# Designing a nanobody against an HNH endonuclease

The target is an HNH endonuclease, or possibly one domain of it: MGVKKPKPYNNGTMTSAGFWGMIRSALRQKSRWWKPVAEAKKLARRVYKGKNKRQKWEYQCNHCKKWFPDKNIQVDHIVEAGSLKCKEDLPDFVERLFCEVDGFQVLCKPCHKVKTDVYKKSLKK

The starting nanobody, numbered sequentially like the target: DVQLQASGGGSVQAGGSLRLSCVASQNVDSFSGMGWYRQVPGSQRERVALIGLVSTIYAGSVEGRFTISRDNAKNSIYLQMNNLKPEDSAVYYCRAYYKKQYWGQGTQVTVSS

All structures and binding effects here come from computation, not from experiment.

## CDR2 and its neighboring loops

The first round puts tyrosine in place of the nanobody's Gly52, a CDR2 residue that only grazes target Ile78. Predicted binding is weaker, and the starting design remains the parent, the sequence on which the next substitutions are made. The variant has no dependable pose, perhaps because a ring needs more room than glycine leaves.

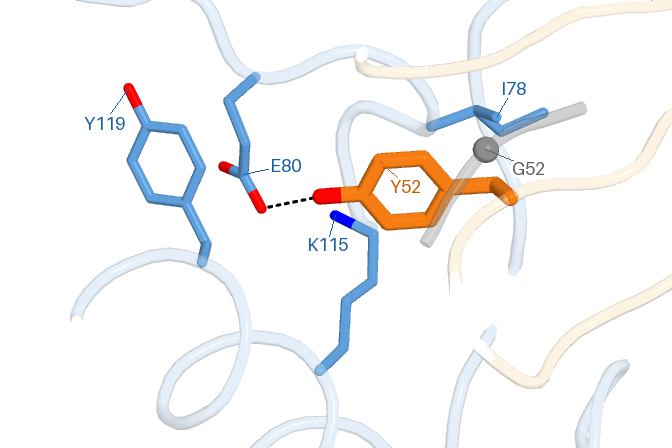
Tyrosine in place of Gly52, with the old residue gray, the new one orange, and target Ile78, Glu80, Lys115 and Tyr119 blue. In every panel, a dashed line is a polar contact in that particular model; only those that persist from model to model count as bonds in the text.

Next come proline in place of Ser32, tyrosine in place of Ser55, leucine in place of Arg95 and serine in place of Tyr98. Ser32 rests on target Tyr119, Ser55 hydrogen-bonds to target Gln105, Arg95 forms a salt bridge with target Glu95, and Tyr98 brushes target Lys125. Together they weaken predicted binding and leave the pose uncertain. Removing the arginine's charge is one plausible cause among several.

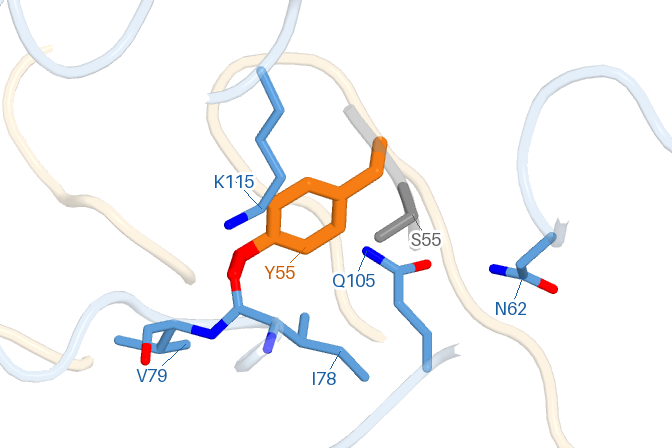
Tyrosine in place of Ser55, near target Asn62, Ile78 and Gln105.

Round three combines glutamine in place of Gly52 with threonine in place of Val54, which lies against target His63 and Lys115. Predicted binding is far weaker. No reliable pose emerges, so crowding at 52 and added polarity at 54 are only guesses.

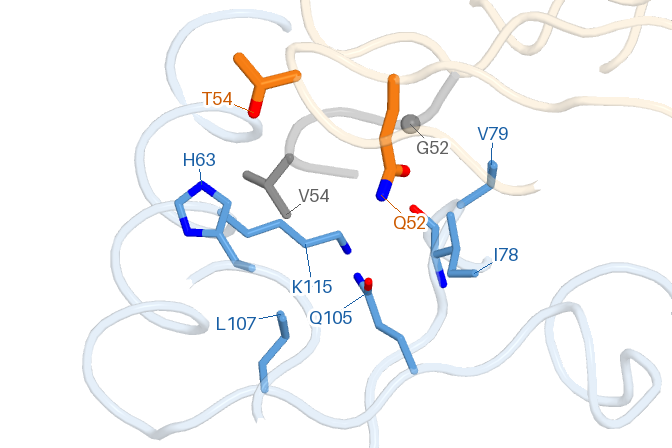
Threonine in place of Val54 and glutamine in place of Gly52, overlaid on the parent's pose near target His63, Ile78 and Lys115.

Prolines then go in place of Ser30 and Val54, and phenylalanines in place of Ser55 and Tyr97. Ser30 touches target Lys125, while Tyr97 covers target Val79 and Arg96. Predicted binding is about the same, and the parent stays. In a different pose, Pro54 meets target Val114, Lys115 and Val118, Phe55 meets His63 and Val114, and Phe97 meets Ile78 and Val79. Pro30 has no lasting partner. The new hydrophobic contacts may simply offset those given up.

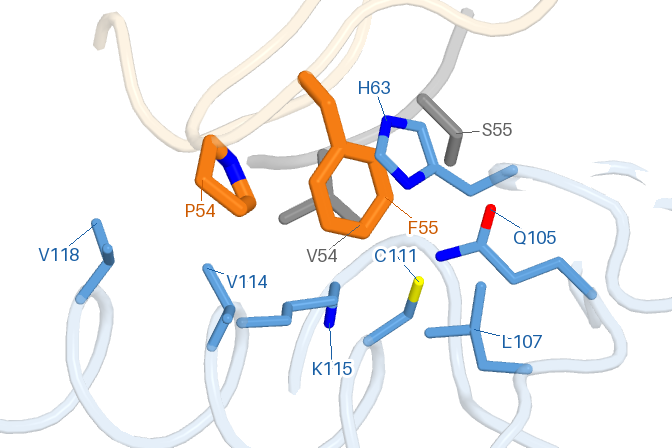
Proline in place of Val54 and phenylalanine in place of Ser55, near target His63, Val114, Lys115 and Val118.

## CDR3 and the helix around target Asp92

Round five tries serine in place of Gln101, a CDR3 residue that hydrogen-bonds to target Asp92 and Glu95. Predicted binding is far stronger, and this becomes the parent. Ser101 hydrogen-bonds to target Asp92 and Arg96, and its backbone also engages Asp92. The nanobody's Arg95 gains a salt bridge to that aspartate, while backbone hydrogen bonds join Tyr98 to target Arg96 and Lys99 to target Ser83. A shorter polar side chain probably lets the whole loop settle closer to the helix.

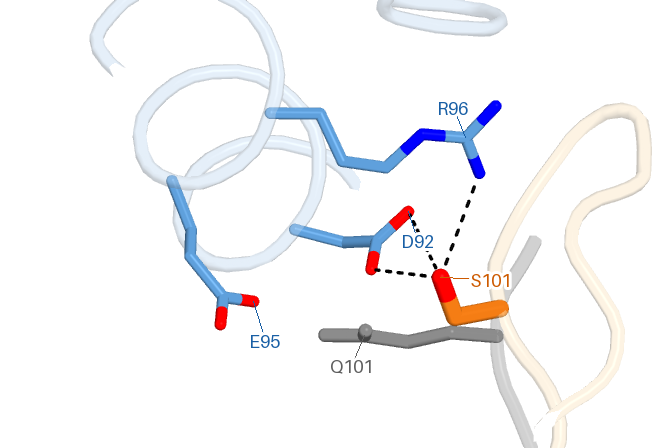
Serine in place of Gln101, beside target Asp92, Glu95 and Arg96.

The next round brings aspartate in place of Ser32, isoleucine in place of Val54, phenylalanine in place of Tyr98 and arginine in place of Lys100. In this parent, Ser32 touches target Tyr119, Val54 nestles among target His63, Leu107 and Lys115, and Tyr98 bonds to target Arg96 through its backbone. Lys100 hardly reaches target Asp89, Asp92 and Arg96.

Predicted binding strengthens, and all four are carried forward. Asp32 forms a salt bridge with target Arg96, and Arg100 forms one with target Asp89 while leaning on Glu88. Ile54 keeps the valine's neighbors, though not its backbone bond to target His63, and Phe98 keeps the tyrosine's backbone bond. Better charge pairing is a likely explanation, but no substitution is tested alone.

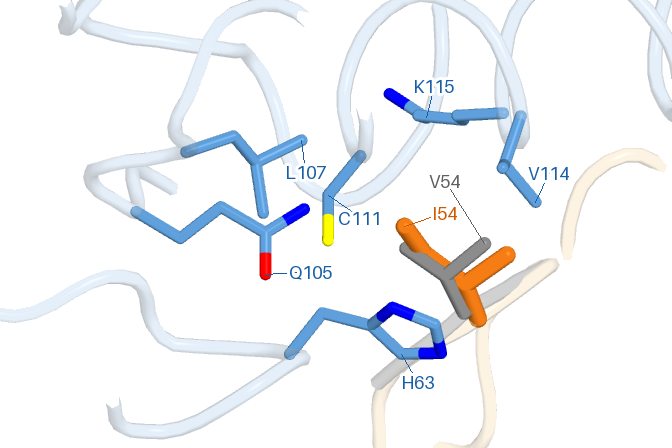
Isoleucine in place of Val54, among target His63, Leu107 and Lys115.

## CDR2 near target Asn62 and Asp102

Round seven places glycine at Ser55, the partner of target Gln105, and serine at Ile57, which rests against target Ile78. The pair gives stronger predicted binding and makes a new parent. Gly55 has little contact, but Ser57 hydrogen-bonds to the backbone of target Asp102, a bond that framework Arg47 gives up. The backbones of Ile54 and Thr56 now bond to target Gln105 and Asn62, respectively. Smaller residues may let CDR2 lie closer, outweighing the loss of Leu53's contact with target Lys115 and Lys99's with target Ser83.

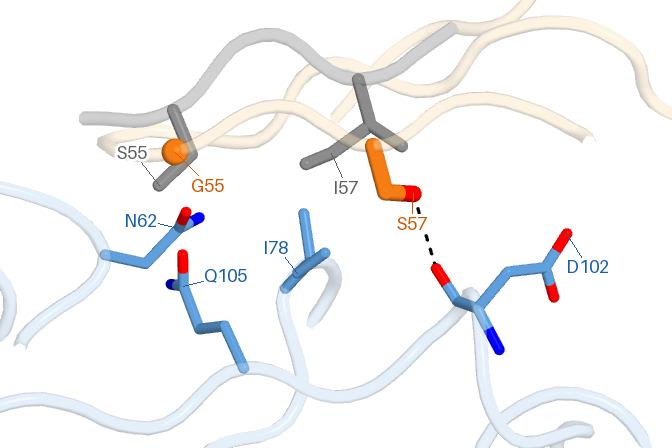
Glycine in place of Ser55 and serine in place of Ile57, near target Asn62, Ile78, Asp102 and Gln105.

Isoleucines in place of Thr56 and Ser57, those newly bonded residues, come next. With them go alanine in place of Gly33, which skims target Val79, and aspartate in place of Tyr97, which covers target Val79 and Arg96. Predicted binding is much weaker. The bonds from 56 and 57 vanish, and Asp97 contacts only Val79. The nanobody's Asp32 and Arg47 also lose their salt bridges, and the few new contacts apparently cannot compensate.

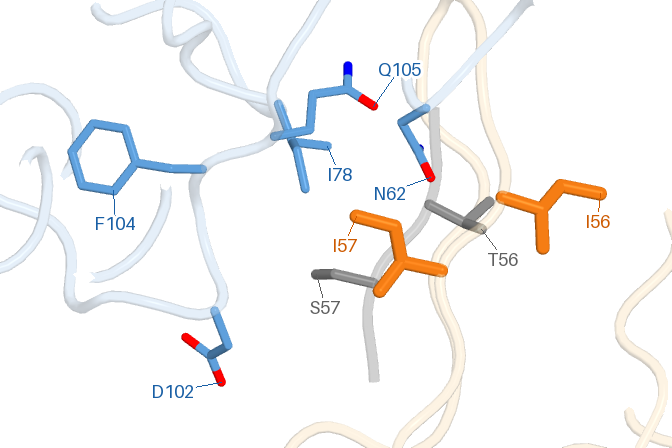
Isoleucines in place of Thr56 and Ser57, near target Asn62, Ile78 and Asp102.

## The aromatic residues of CDR3

Round nine tests histidine in place of Phe98, whose backbone bonds to target Arg96. Predicted binding is essentially unchanged, so phenylalanine stays. Histidine makes the same bond, as tyrosine did, suggesting that the type of ring matters little.

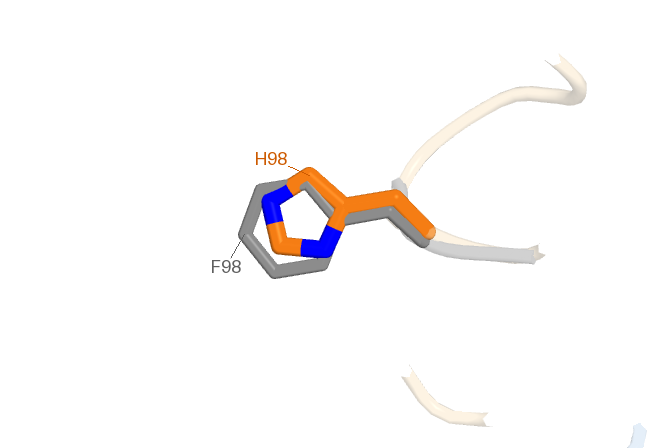
Histidine in place of Phe98, with no target residue near enough to draw.

Methionine in place of Tyr97, the ring over target Val79 and Arg96, is then paired with tyrosine in place of Gly52, beside target Ile78. The result is far weaker predicted binding. With no trustworthy pose, contacts cannot show how the two share the cost.

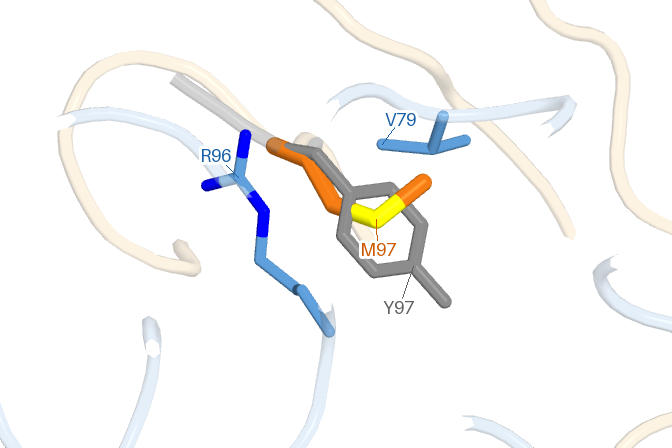
Methionine in place of Tyr97, overlaid on the parent's pose beside target Val79 and Arg96.

## Around target Ile78 and Val79

Round eleven couples tyrosine in place of Gly52 with isoleucine in place of Ser57, the partner of target Asp102. Predicted binding weakens. Tyr52 finds target Ile78 and Lys115 and hydrogen-bonds to Gln105, while Ile57 returns to Ile78. But the pose shifts, and the nanobody's Asp32 and Arg47 lose their salt bridges. The local gains seem to come at the expense of the wider fit.

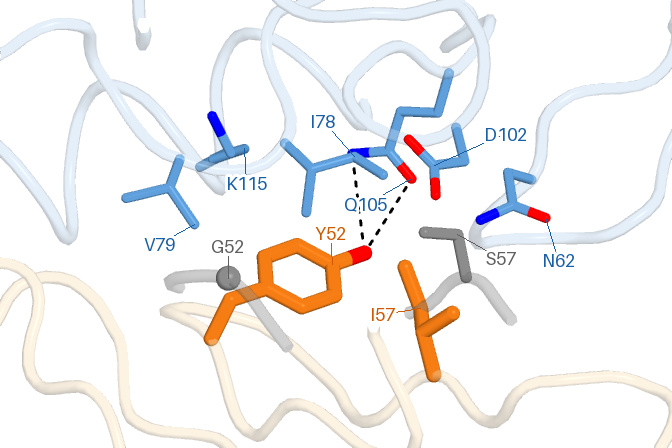
Tyrosine in place of Gly52 and isoleucine in place of Ser57, near target Ile78, Asp102, Gln105 and Lys115.

In CDR1, asparagine goes in place of Asp32, which pairs with target Arg96, and aspartate in place of Gly33, next to target Val79. Predicted binding is weaker here too. Asp33 hydrogen-bonds to target Tyr119 and the backbone of Glu80, but neutral Asn32 merely rests on Tyr119, and Thr56 loses its bond to target Asn62. Moving the negative charge along by one residue does not appear to replace the salt bridge.

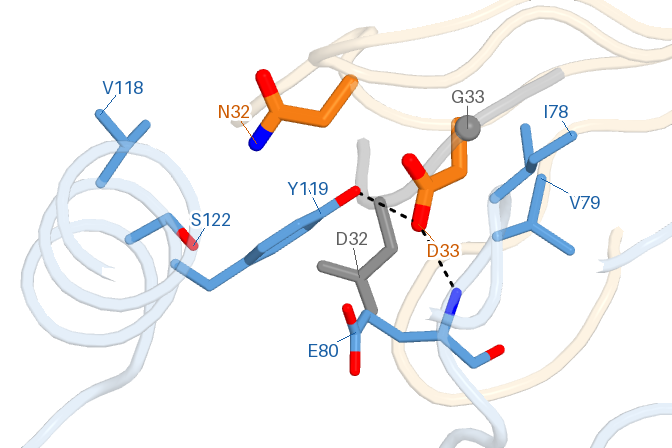
Asparagine in place of Asp32 and aspartate in place of Gly33, with the parent overlaid on the new pose near target Val79, Glu80 and Tyr119.

Round thirteen joins isoleucine in place of Ser57, bonded to target Asp102, with methionine in place of Tyr97, over target Val79 and Arg96. This variant has weaker predicted binding. Met97 keeps the tyrosine's partners, and Ile57 touches target Ile78, Asp102 and Gly103 without a hydrogen bond. Thr56 again lets go of target Asn62, so a less snug CDR2 may contribute.

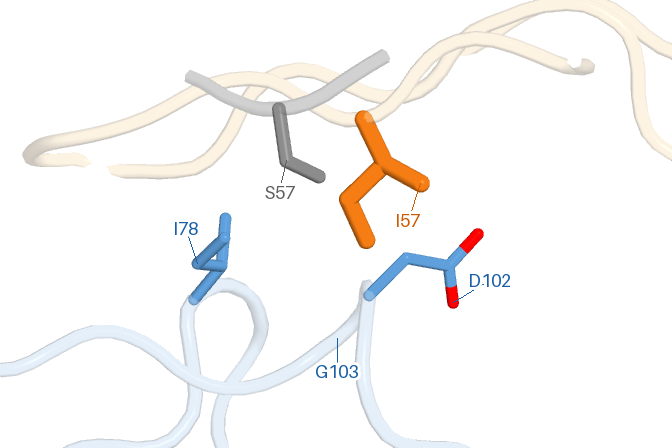
Isoleucine in place of Ser57, beside target Ile78, Asp102 and Gly103.

A broader round introduces leucine in place of Gly33, tyrosine in place of Ile54, histidine in place of Ser57 and methionine in place of Tyr97. The old residues border target Val79, the His63 and Leu107 patch, Asp102 and Arg96, respectively. Predicted binding becomes far weaker, and the pose is unresolved. Three positions grow at once, making crowding plausible.

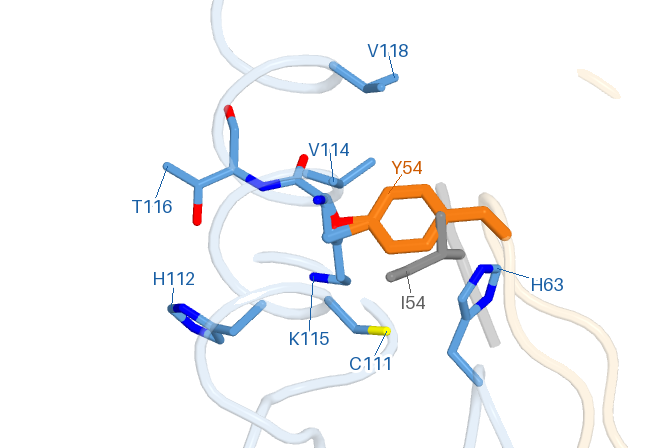
Tyrosine in place of Ile54, near target His63, Val114, Lys115 and Val118.

Round fifteen changes both glycines that skim target Val79 and Ile78, with aspartate in place of Gly33 and tyrosine in place of Gly52. Predicted binding is much weaker, and no convincing pose is found. Both sites may be short of space.

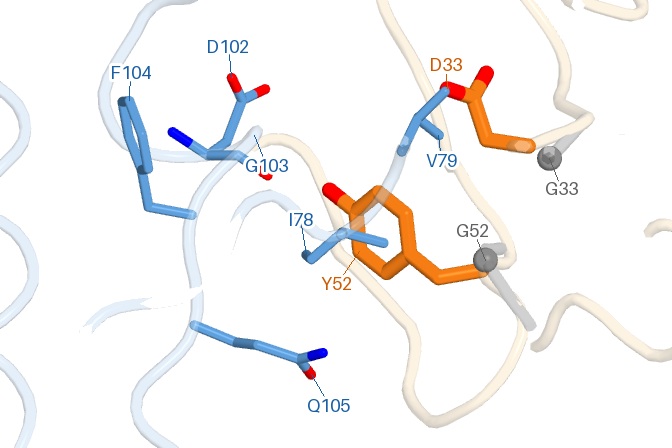
Aspartate in place of Gly33 and tyrosine in place of Gly52, overlaid on the parent's pose near target Ile78, Val79 and Gln105.

Aspartate in place of Gly33, beside target Val79, is next tried alone. It is enough to make predicted binding far weaker, again with an uncertain pose. The variant that also carried Asn32 suffered less, so adjacent negative charges at 32 and 33 may be part of the problem.

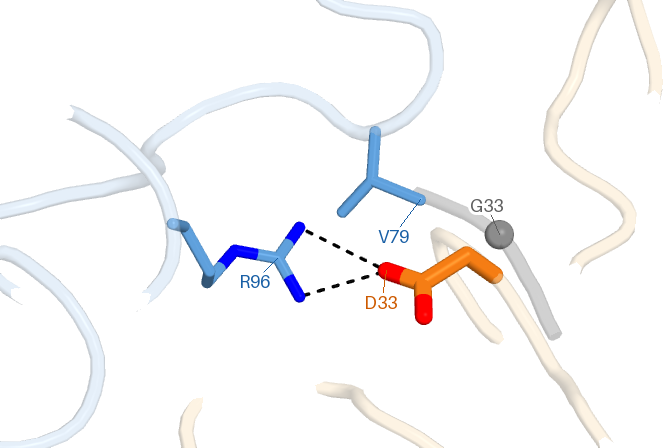
Aspartate in place of Gly33, near target Val79 and Arg96.

Tyrosine in place of Gly52, by target Ile78, also gets its own round on this parent. Predicted binding is far weaker. The ring again reaches target Ile78, Gln105 and Lys115, but the pose shifts, breaking the backbone bonds of Ile54 and Thr56 and pulling Ile54 off target His63. The tyrosine seems to make room by displacing its neighbors.

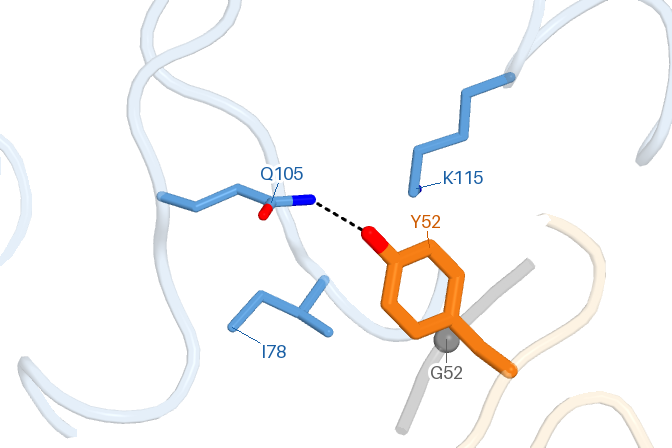
Tyrosine in place of Gly52, among target Ile78, Gln105 and Lys115.

## The flanks of the interface

Round eighteen puts glycine in place of Ile54, which sits among target His63, Leu107 and Lys115, and glutamine in place of Arg100, which engages target Glu88 and Asp89. The pair weakens predicted binding greatly. Both new residues make only glancing contact. Losing hydrophobic packing on one flank and a salt bridge on the other probably explains it, in unknown proportions.

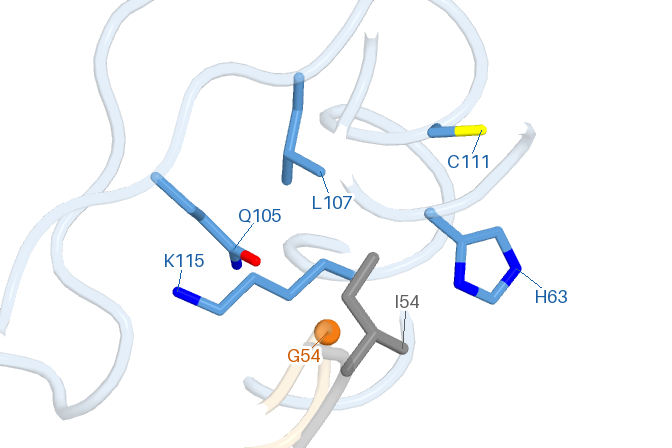
Glycine in place of Ile54, near target His63, Gln105, Leu107 and Lys115.

Histidine in place of Leu50, which lies against target Ile78 and Val79, comes with glycine in place of Ser57, the partner of target Asp102. Predicted binding is far weaker. His50 takes over the bond to the Asp102 backbone but leaves Val79, Gly57 makes little contact, and Thr56 loses target Asn62. A polar ring may suit this hydrophobic spot less well than leucine.

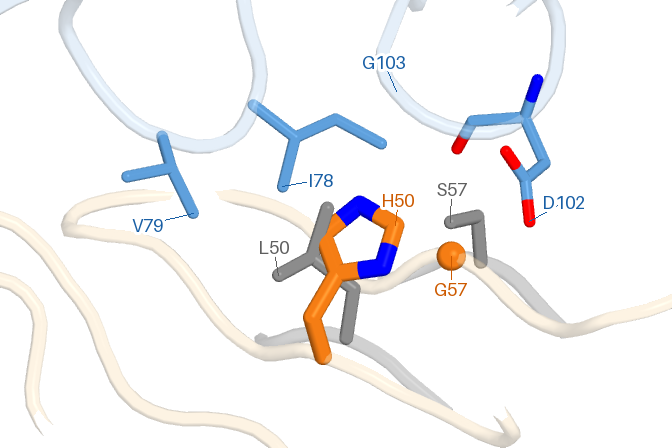
Histidine in place of Leu50 and glycine in place of Ser57, near target Ile78, Val79 and Asp102.

## What this target wants

The best design is the parent from round seven, carrying Asp32, Ile54, Gly55, Ser57, Phe98, Arg100 and Ser101. Its predicted binding is far stronger than the starting nanobody's, and its interface is modelled with confidence.

Its sequence: DVQLQASGGGSVQAGGSLRLSCVASQNVDSFDGMGWYRQVPGSQRERVALIGLIGTSYAGSVEGRFTISRDNAKNSIYLQMNNLKPEDSAVYYCRAYFKRSYWGQGTQVTVSS

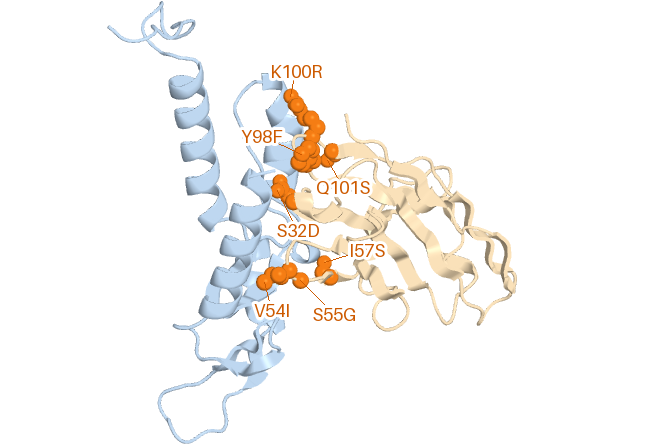
The final complex, with the target pale blue, the nanobody pale orange and the side chains that differ from the start as orange spheres.

Along the target's largely acidic helical stretch, the predictions favor a small polar residue at nanobody position 101, the clearest single gain, with Arg95 facing target Asp92 and Glu95 and Arg100 facing target Asp89. Elsewhere, the nanobody's Asp32, Asp29 and Arg47 complement target Arg96, Lys125 and Asp102, respectively.

They also favor hydrophobic side chains in the nanobody: Leu50 against target Ile78 and Val79, Leu53 against Val118 and Tyr119, Ile54 against His63, Leu107 and Lys115, and Tyr97 over Val79 and Arg96. Gly55 and Ser57, gained as a pair, go with a CDR2 whose backbone bonds to target Asn62 and Gln105. Position 98 works through its backbone and accepts different rings.

The predictions argue against replacing the nanobody's Gly33 or Gly52, especially with aspartate at 33 or tyrosine at 52, and against combinations that give up salt bridges or CDR2's backbone bonds. A larger side chain can make new contacts here and still weaken predicted binding.